Side-chain substitutions in a nanobody against Sulfurtransferase

The target is Sulfurtransferase from unclassified Candidatus Blochmannia.

Target sequence: MNKQTLKLITDSEGYLLNFNDWNEEIATLIANNDKILLKNPHWEIIYFVRSFYTKFNISPNIRLLVKKLALKYGPNKGNSIYLLRLFQNNEIAREIAKISGLPKPKKCL

Starting nanobody, numbered sequentially along the chain: QVQLVESGGALVQPGGSLRLSCAASGFTSDISQARWYRQAPGKEREWVAGMLYIFDRKSYEDSVKGRFTISRDDARNTVYLQMNSLKPEDTAVYYCNVTDDDEYWGQGTQVTVSS

All structures and effects described here come from computation, not from experiment.

1. With S59D in place, the binder is predicted to bind the target far worse than the starting design, our first reference. In CDR2 of the binder, S59 hydrogen-bonds to target E24. A serine hydroxyl can donate a hydrogen bond to a carboxylate, whereas aspartate brings its own negative charge close to that glutamate. Trading an attraction for a repulsion probably explains the loss, and S59 stays.

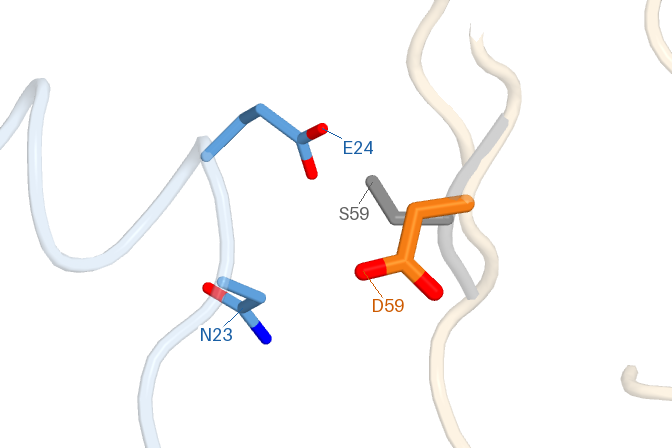
S59D beside target N23 and E24, with the old side chain in gray, the new one in orange and the target's residues in blue. These views use one predicted model apiece and draw its polar contacts as dashes; the discussion ignores those that don't recur across predictions.

2. In predicted binding, the S32L mutant falls far short of the reference. Binder S32, in CDR1, rests against target K39 and N40. With leucine there, the complex cannot be placed reliably, so we have no new contacts to read. One possibility is that a branched, purely hydrophobic side chain is a poor match for these polar neighbors. The substitution is dropped.

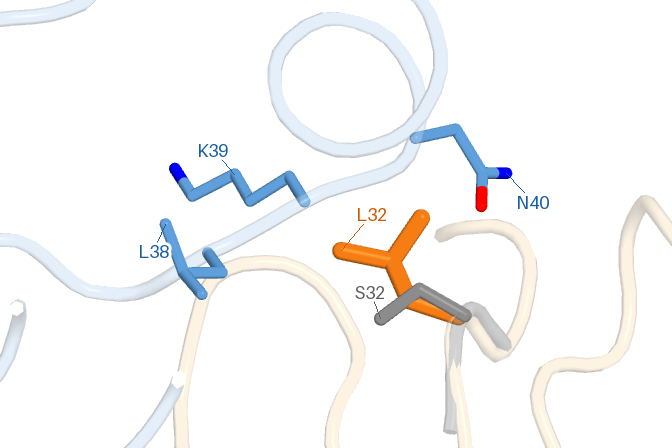
S32L laid onto the earlier design's pose, with target L38, K39 and N40.

3. The computed outcome of F55V is a large loss of binding. In the reference, F55 of CDR2 lies against target W43, E44 and Y47, a helical surface whose aromatic rings offer good packing to a phenyl group. The mutant has no dependable binding geometry. Valine is short and branches close to the backbone, so it probably cannot cover the same surface. We keep F55.

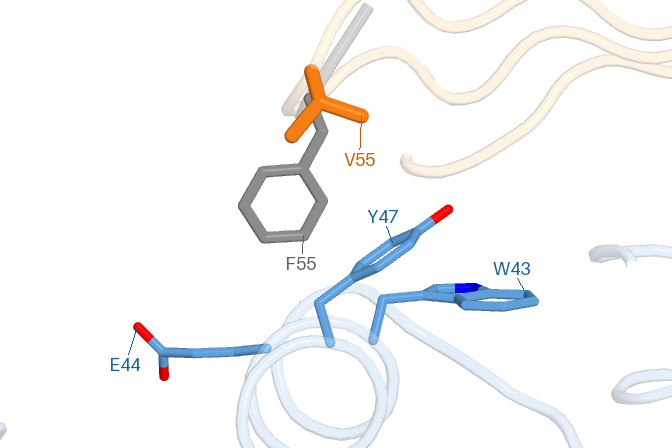
F55V with target W43, E44 and Y47.

4. Once L52F is in the sequence, affinity is expected to be much lower. L52, also in CDR2, fits against target E24, W43 and Y47, and how the phenylalanine mutant would sit is uncertain. A larger, more rigid ring may crowd a space that leucine already fills: an aromatic patch on the target need not welcome an aromatic partner at every position. L52 remains.

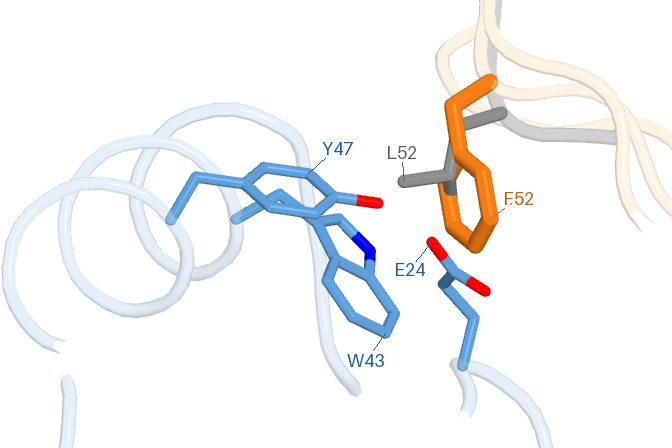
L52F with target E24, W43 and Y47.

5. I54N, compared with the reference, is predicted to enhance affinity. The CDR2 isoleucine touches target N40 but has no polar side-chain group to offer it. Asparagine keeps that contact and adds a hydrogen bond to the same residue. Since amides both donate and accept hydrogen bonds, the likely benefit is that a polar target residue now has a matching partner. The I54N mutant becomes the reference.

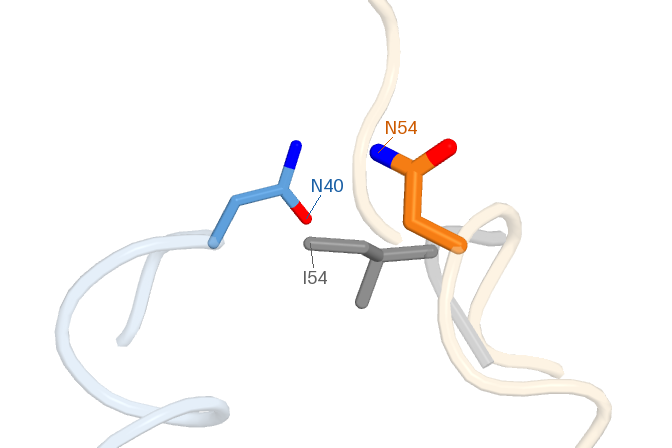
I54N with target N40.

6. The binder bearing R57D is modelled as sticking to the target far less well than the reference. R57 in CDR2 forms a salt bridge with target E24, and the aspartate mutant settles into no trustworthy arrangement. The substitution reverses the charge near an acidic residue and greatly shortens the side chain. Either change could contribute, and R57 is retained.

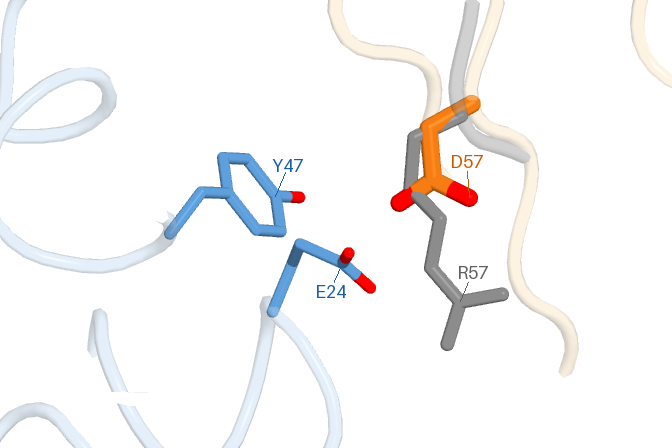
R57D laid onto the earlier design's pose, with target E24 and Y47.

7. With R57H in place, predicted binding is worse than that of the reference. The salt bridge to target E24 disappears, and the histidine ring lies against target Y47. Histidine is shorter than arginine and mostly uncharged at neutral pH, and its ring contact apparently does not make up for what arginine supplies. The reference is unchanged.

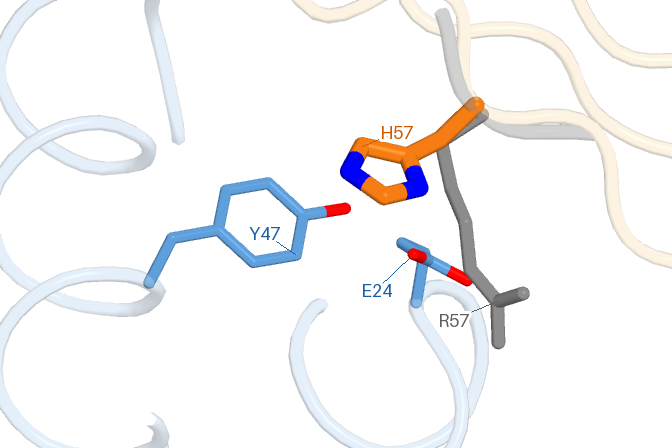
R57H with target E24 and Y47.

8. The N54D mutant roughly parallels the reference in computed binding. Aspartate has nearly the shape of asparagine, and it likewise touches target N40 and hydrogen-bonds to it. Elsewhere, binder Q33 gains a hydrogen bond to the backbone of target L38, while binder L52 loses contact with target E24. Position 54 seems to need a short hydrogen-bonding group, with or without a negative charge. As there is no clear gain, N54 stays.

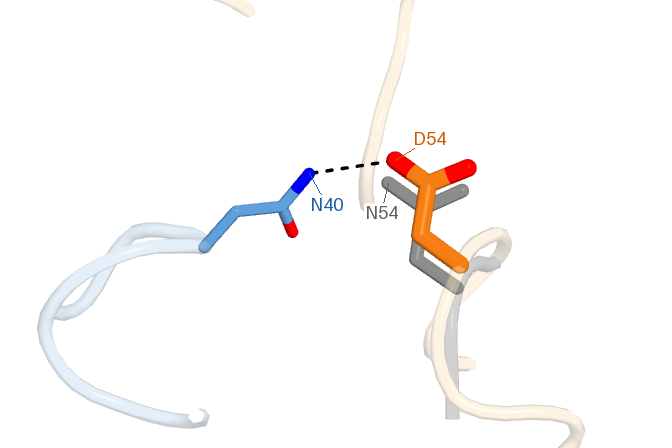
N54D with target N40.

9. The predicted outcome of S32Y is a large loss of binding. In the current reference, binder S32 only grazes target L38, K39 and N40. Tyrosine makes fuller contact with target N40, but T99 in the binder's CDR3 loses its packing against target L37. The bulky ring may be accommodated only by disturbing the surrounding interface, so a closer local contact can come at an overall cost. Tyrosine is not carried forward.

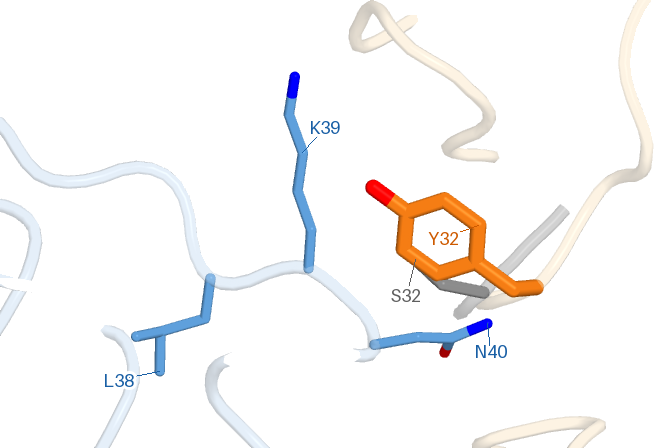
S32Y with target L38, K39 and N40.

10. Once Q33R is in the sequence, affinity is expected to be higher. Q33, in CDR1, makes only light contact with target T28 and W43. Arginine hydrogen-bonds to target T28 and to the backbone of target E24, and lies against target W43. Its long side chain ends in a flat group rich in hydrogen-bond donors, well suited to oxygen acceptors beside an aromatic ring. These gains appear to outweigh the contacts lost between binder L52 and target E24 and between binder T99 and target L37. The new reference carries Q33R and I54N.

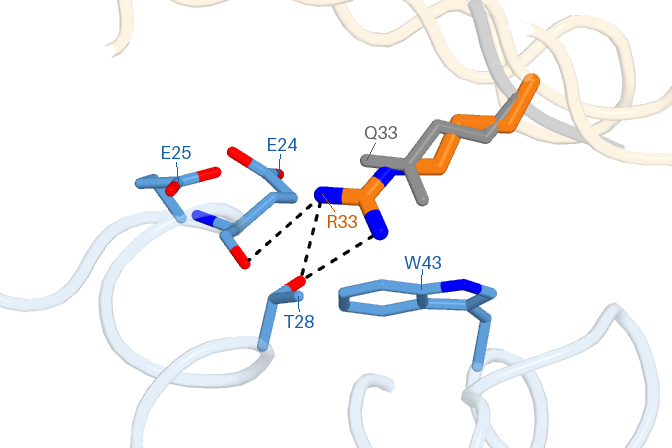
Q33R with target E24, E25, T28 and W43.

11. R33P, compared with the reference, is predicted to reduce affinity sharply. Proline cannot reproduce the arginine's hydrogen bonds to target E24 and T28, and is unlikely to reach target W43. It also restricts the backbone and removes its NH group, which might distort CDR1. This remains an inference, because the mutant's placement on the target is unresolved. R33 stays.

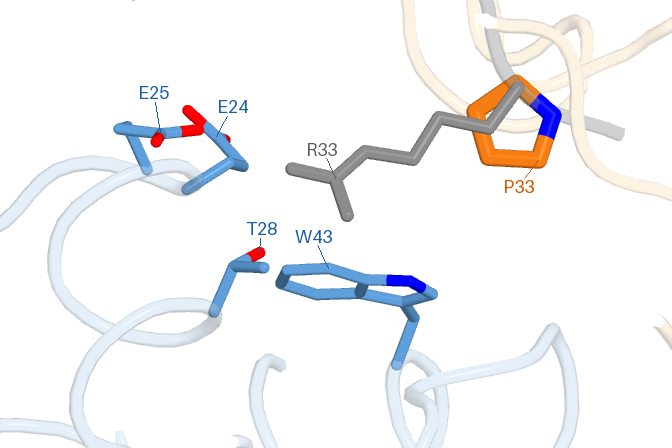
R33P laid onto the earlier design's pose, with target E24, E25, T28 and W43.

12. The binder bearing S59M is expected to hold the target far more weakly than the reference does. Methionine removes the hydroxyl that bonds to target E24 and puts a longer, nonpolar chain in its place. No reliable complex emerges. Taken with S59D, this suggests that the position suits a small hydrogen-bond donor, and that avoiding negative charge is not enough. We keep serine.

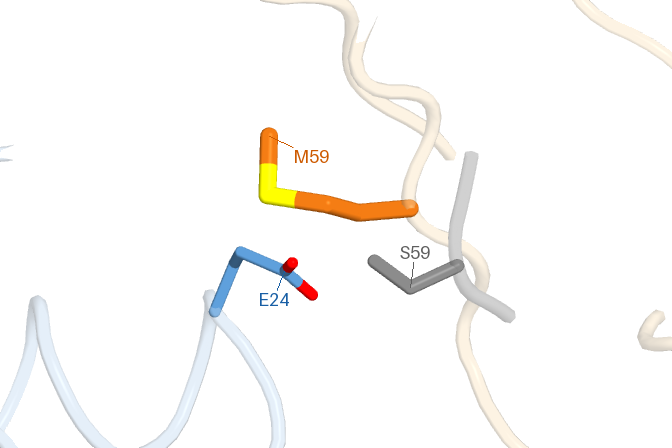
S59M with target E24.

13. With R57H in place, now on the background containing Q33R, the binder is predicted to bind worse. In this reference R57 lies against target Y47, whereas histidine forms a hydrogen bond to target E24. The contacts differ from those in mutant 7 and do not readily explain the loss. Arginine's length or its positive charge near an acidic surface may matter even without a salt bridge, and it is retained.

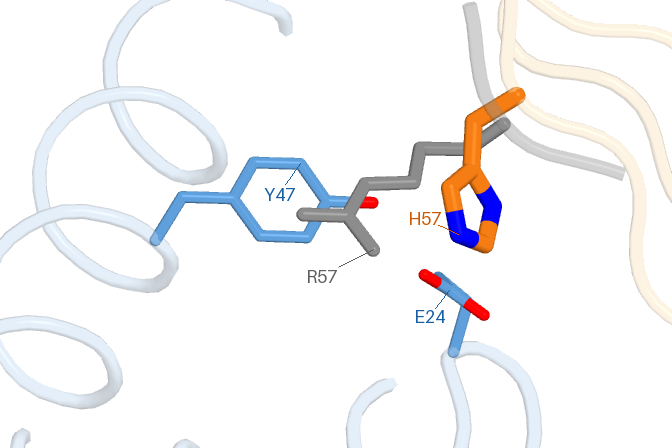
R57H with target residues E24 and Y47.

14. The R35K mutant underperforms the reference in modelled binding. R35 of CDR1 forms a salt bridge with target E25, but lysine only brushes target E25 and T28. Binder R33 picks up a salt bridge to that glutamate, evidently without full compensation. Because the charge is conserved, the result points to arginine's reach and its broad hydrogen-bonding end as the useful features. R35 remains.

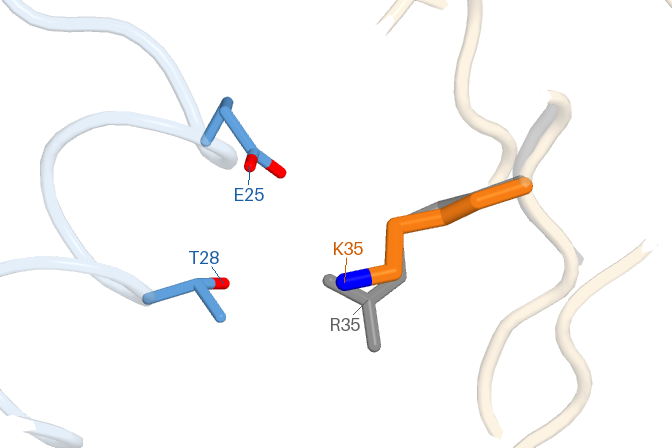
R35K with target E25 and T28.

15. The computed outcome of R33G is a loss of binding. Glycine makes no lasting contact with the target, giving up the hydrogen bonds to target T28 and the E24 backbone as well as the packing against target W43. Hydrogen bonds also vanish between binder N54 and target N40, and between the binder's framework E61 and the backbone of target M1, although binder T99 regains target L37. R33 may therefore help position the wider interface, and it is kept.

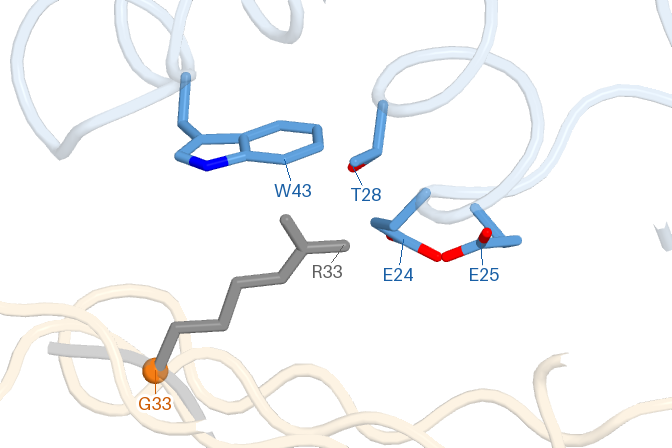
R33G with target E24, E25, T28 and W43.

16. Once S32Q is in the sequence, predicted affinity is higher. Binder S32 hardly reaches target N40, whereas glutamine rests against it and hydrogen-bonds to its backbone. Leucine and tyrosine are also larger than serine, yet fare badly on earlier backgrounds, so size alone is not the explanation. Glutamine probably succeeds because a flexible, slender chain delivers an amide to the target backbone. S32Q joins Q33R and I54N in the reference.

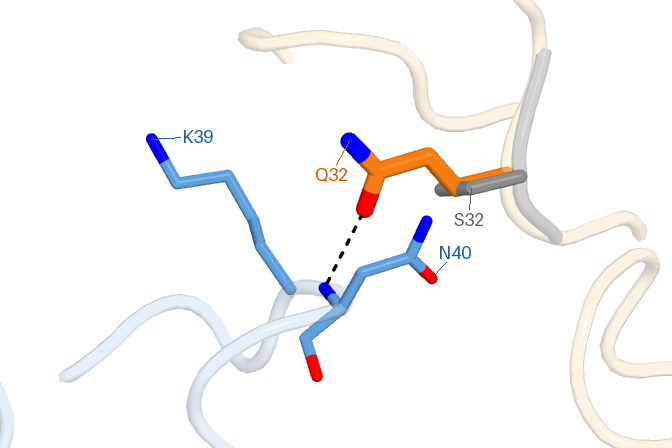
S32Q with target K39 and N40.

17. R35T, compared with the reference, is predicted to reduce affinity. The salt bridge to target E25 is lost, and the short threonine finds no consistent partner on the target. Binder R33 also loses its bond to the backbone of target E24 and its contact with target W43, while binder E61 releases the backbone of target M1. As with lysine, the replacement seems unable to span the distance to the glutamate as arginine does. R35 stays.

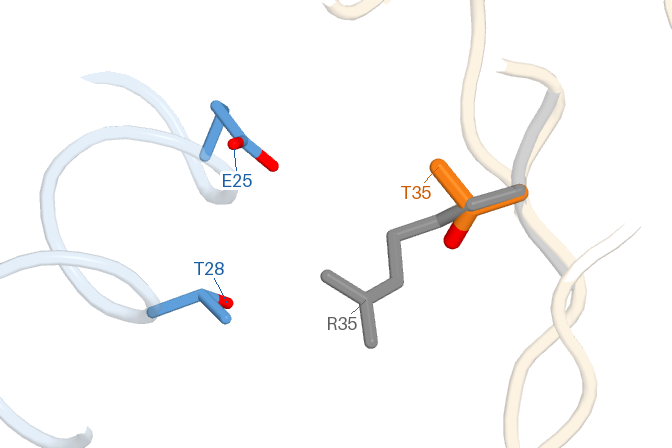
R35T with target E25 and T28.

The best design overall is mutant 16, which carries S32Q, Q33R and I54N. It is predicted to bind far better than the starting nanobody, and its interface is modelled with confidence.

Final sequence: QVQLVESGGALVQPGGSLRLSCAASGFTSDIQRARWYRQAPGKEREWVAGMLYNFDRKSYEDSVKGRFTISRDDARNTVYLQMNSLKPEDTAVYYCNVTDDDEYWGQGTQVTVSS

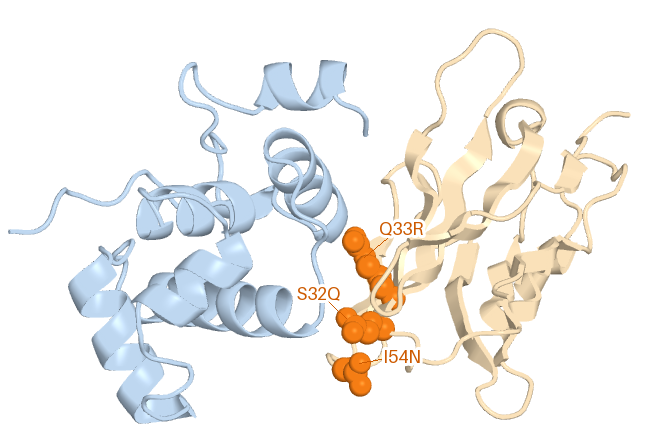
The whole final complex, with the target in pale blue, the binder in pale orange and the side chains changed by S32Q, Q33R and I54N as orange spheres.

What, then, does this target want from a binder? Around the target's acidic E24 and E25, the predictions favor hydrogen-bond donors and long, positively charged side chains. Binder R35 forms the salt bridge to target E25, binder R33 links the target's E24 backbone, T28 and W43, and the small hydroxyl of binder S59 bonds to target E24. At target N40 they favor polar groups of suitable length: glutamine at binder position 32, and asparagine or, about equally, aspartate at 54. Against the target's aromatic W43 and Y47 they favor leucine at 52 and phenylalanine at 55, with arginine at 57 alongside the tyrosine.

Other contacts support the final model but are not tested by substitution. In the binder's framework, Y37 and W47 meet target E25, W47 also meets target N23, and E61 bonds to the backbone of target M1. In CDR3, T99 and E103 lie against target L37, and D101 makes a backbone hydrogen bond with target K39.

The predictions disfavor aspartate at binder position 57 or 59, histidine at 57, methionine at 59, and leucine or tyrosine at 32. They also argue against enlarging L52, shrinking F55, or giving up the arginines at 33 and 35, even for lysine at 35. The favored course is to preserve the existing hydrophobic fit while giving the target's polar groups, backbone included, partners that can reach them.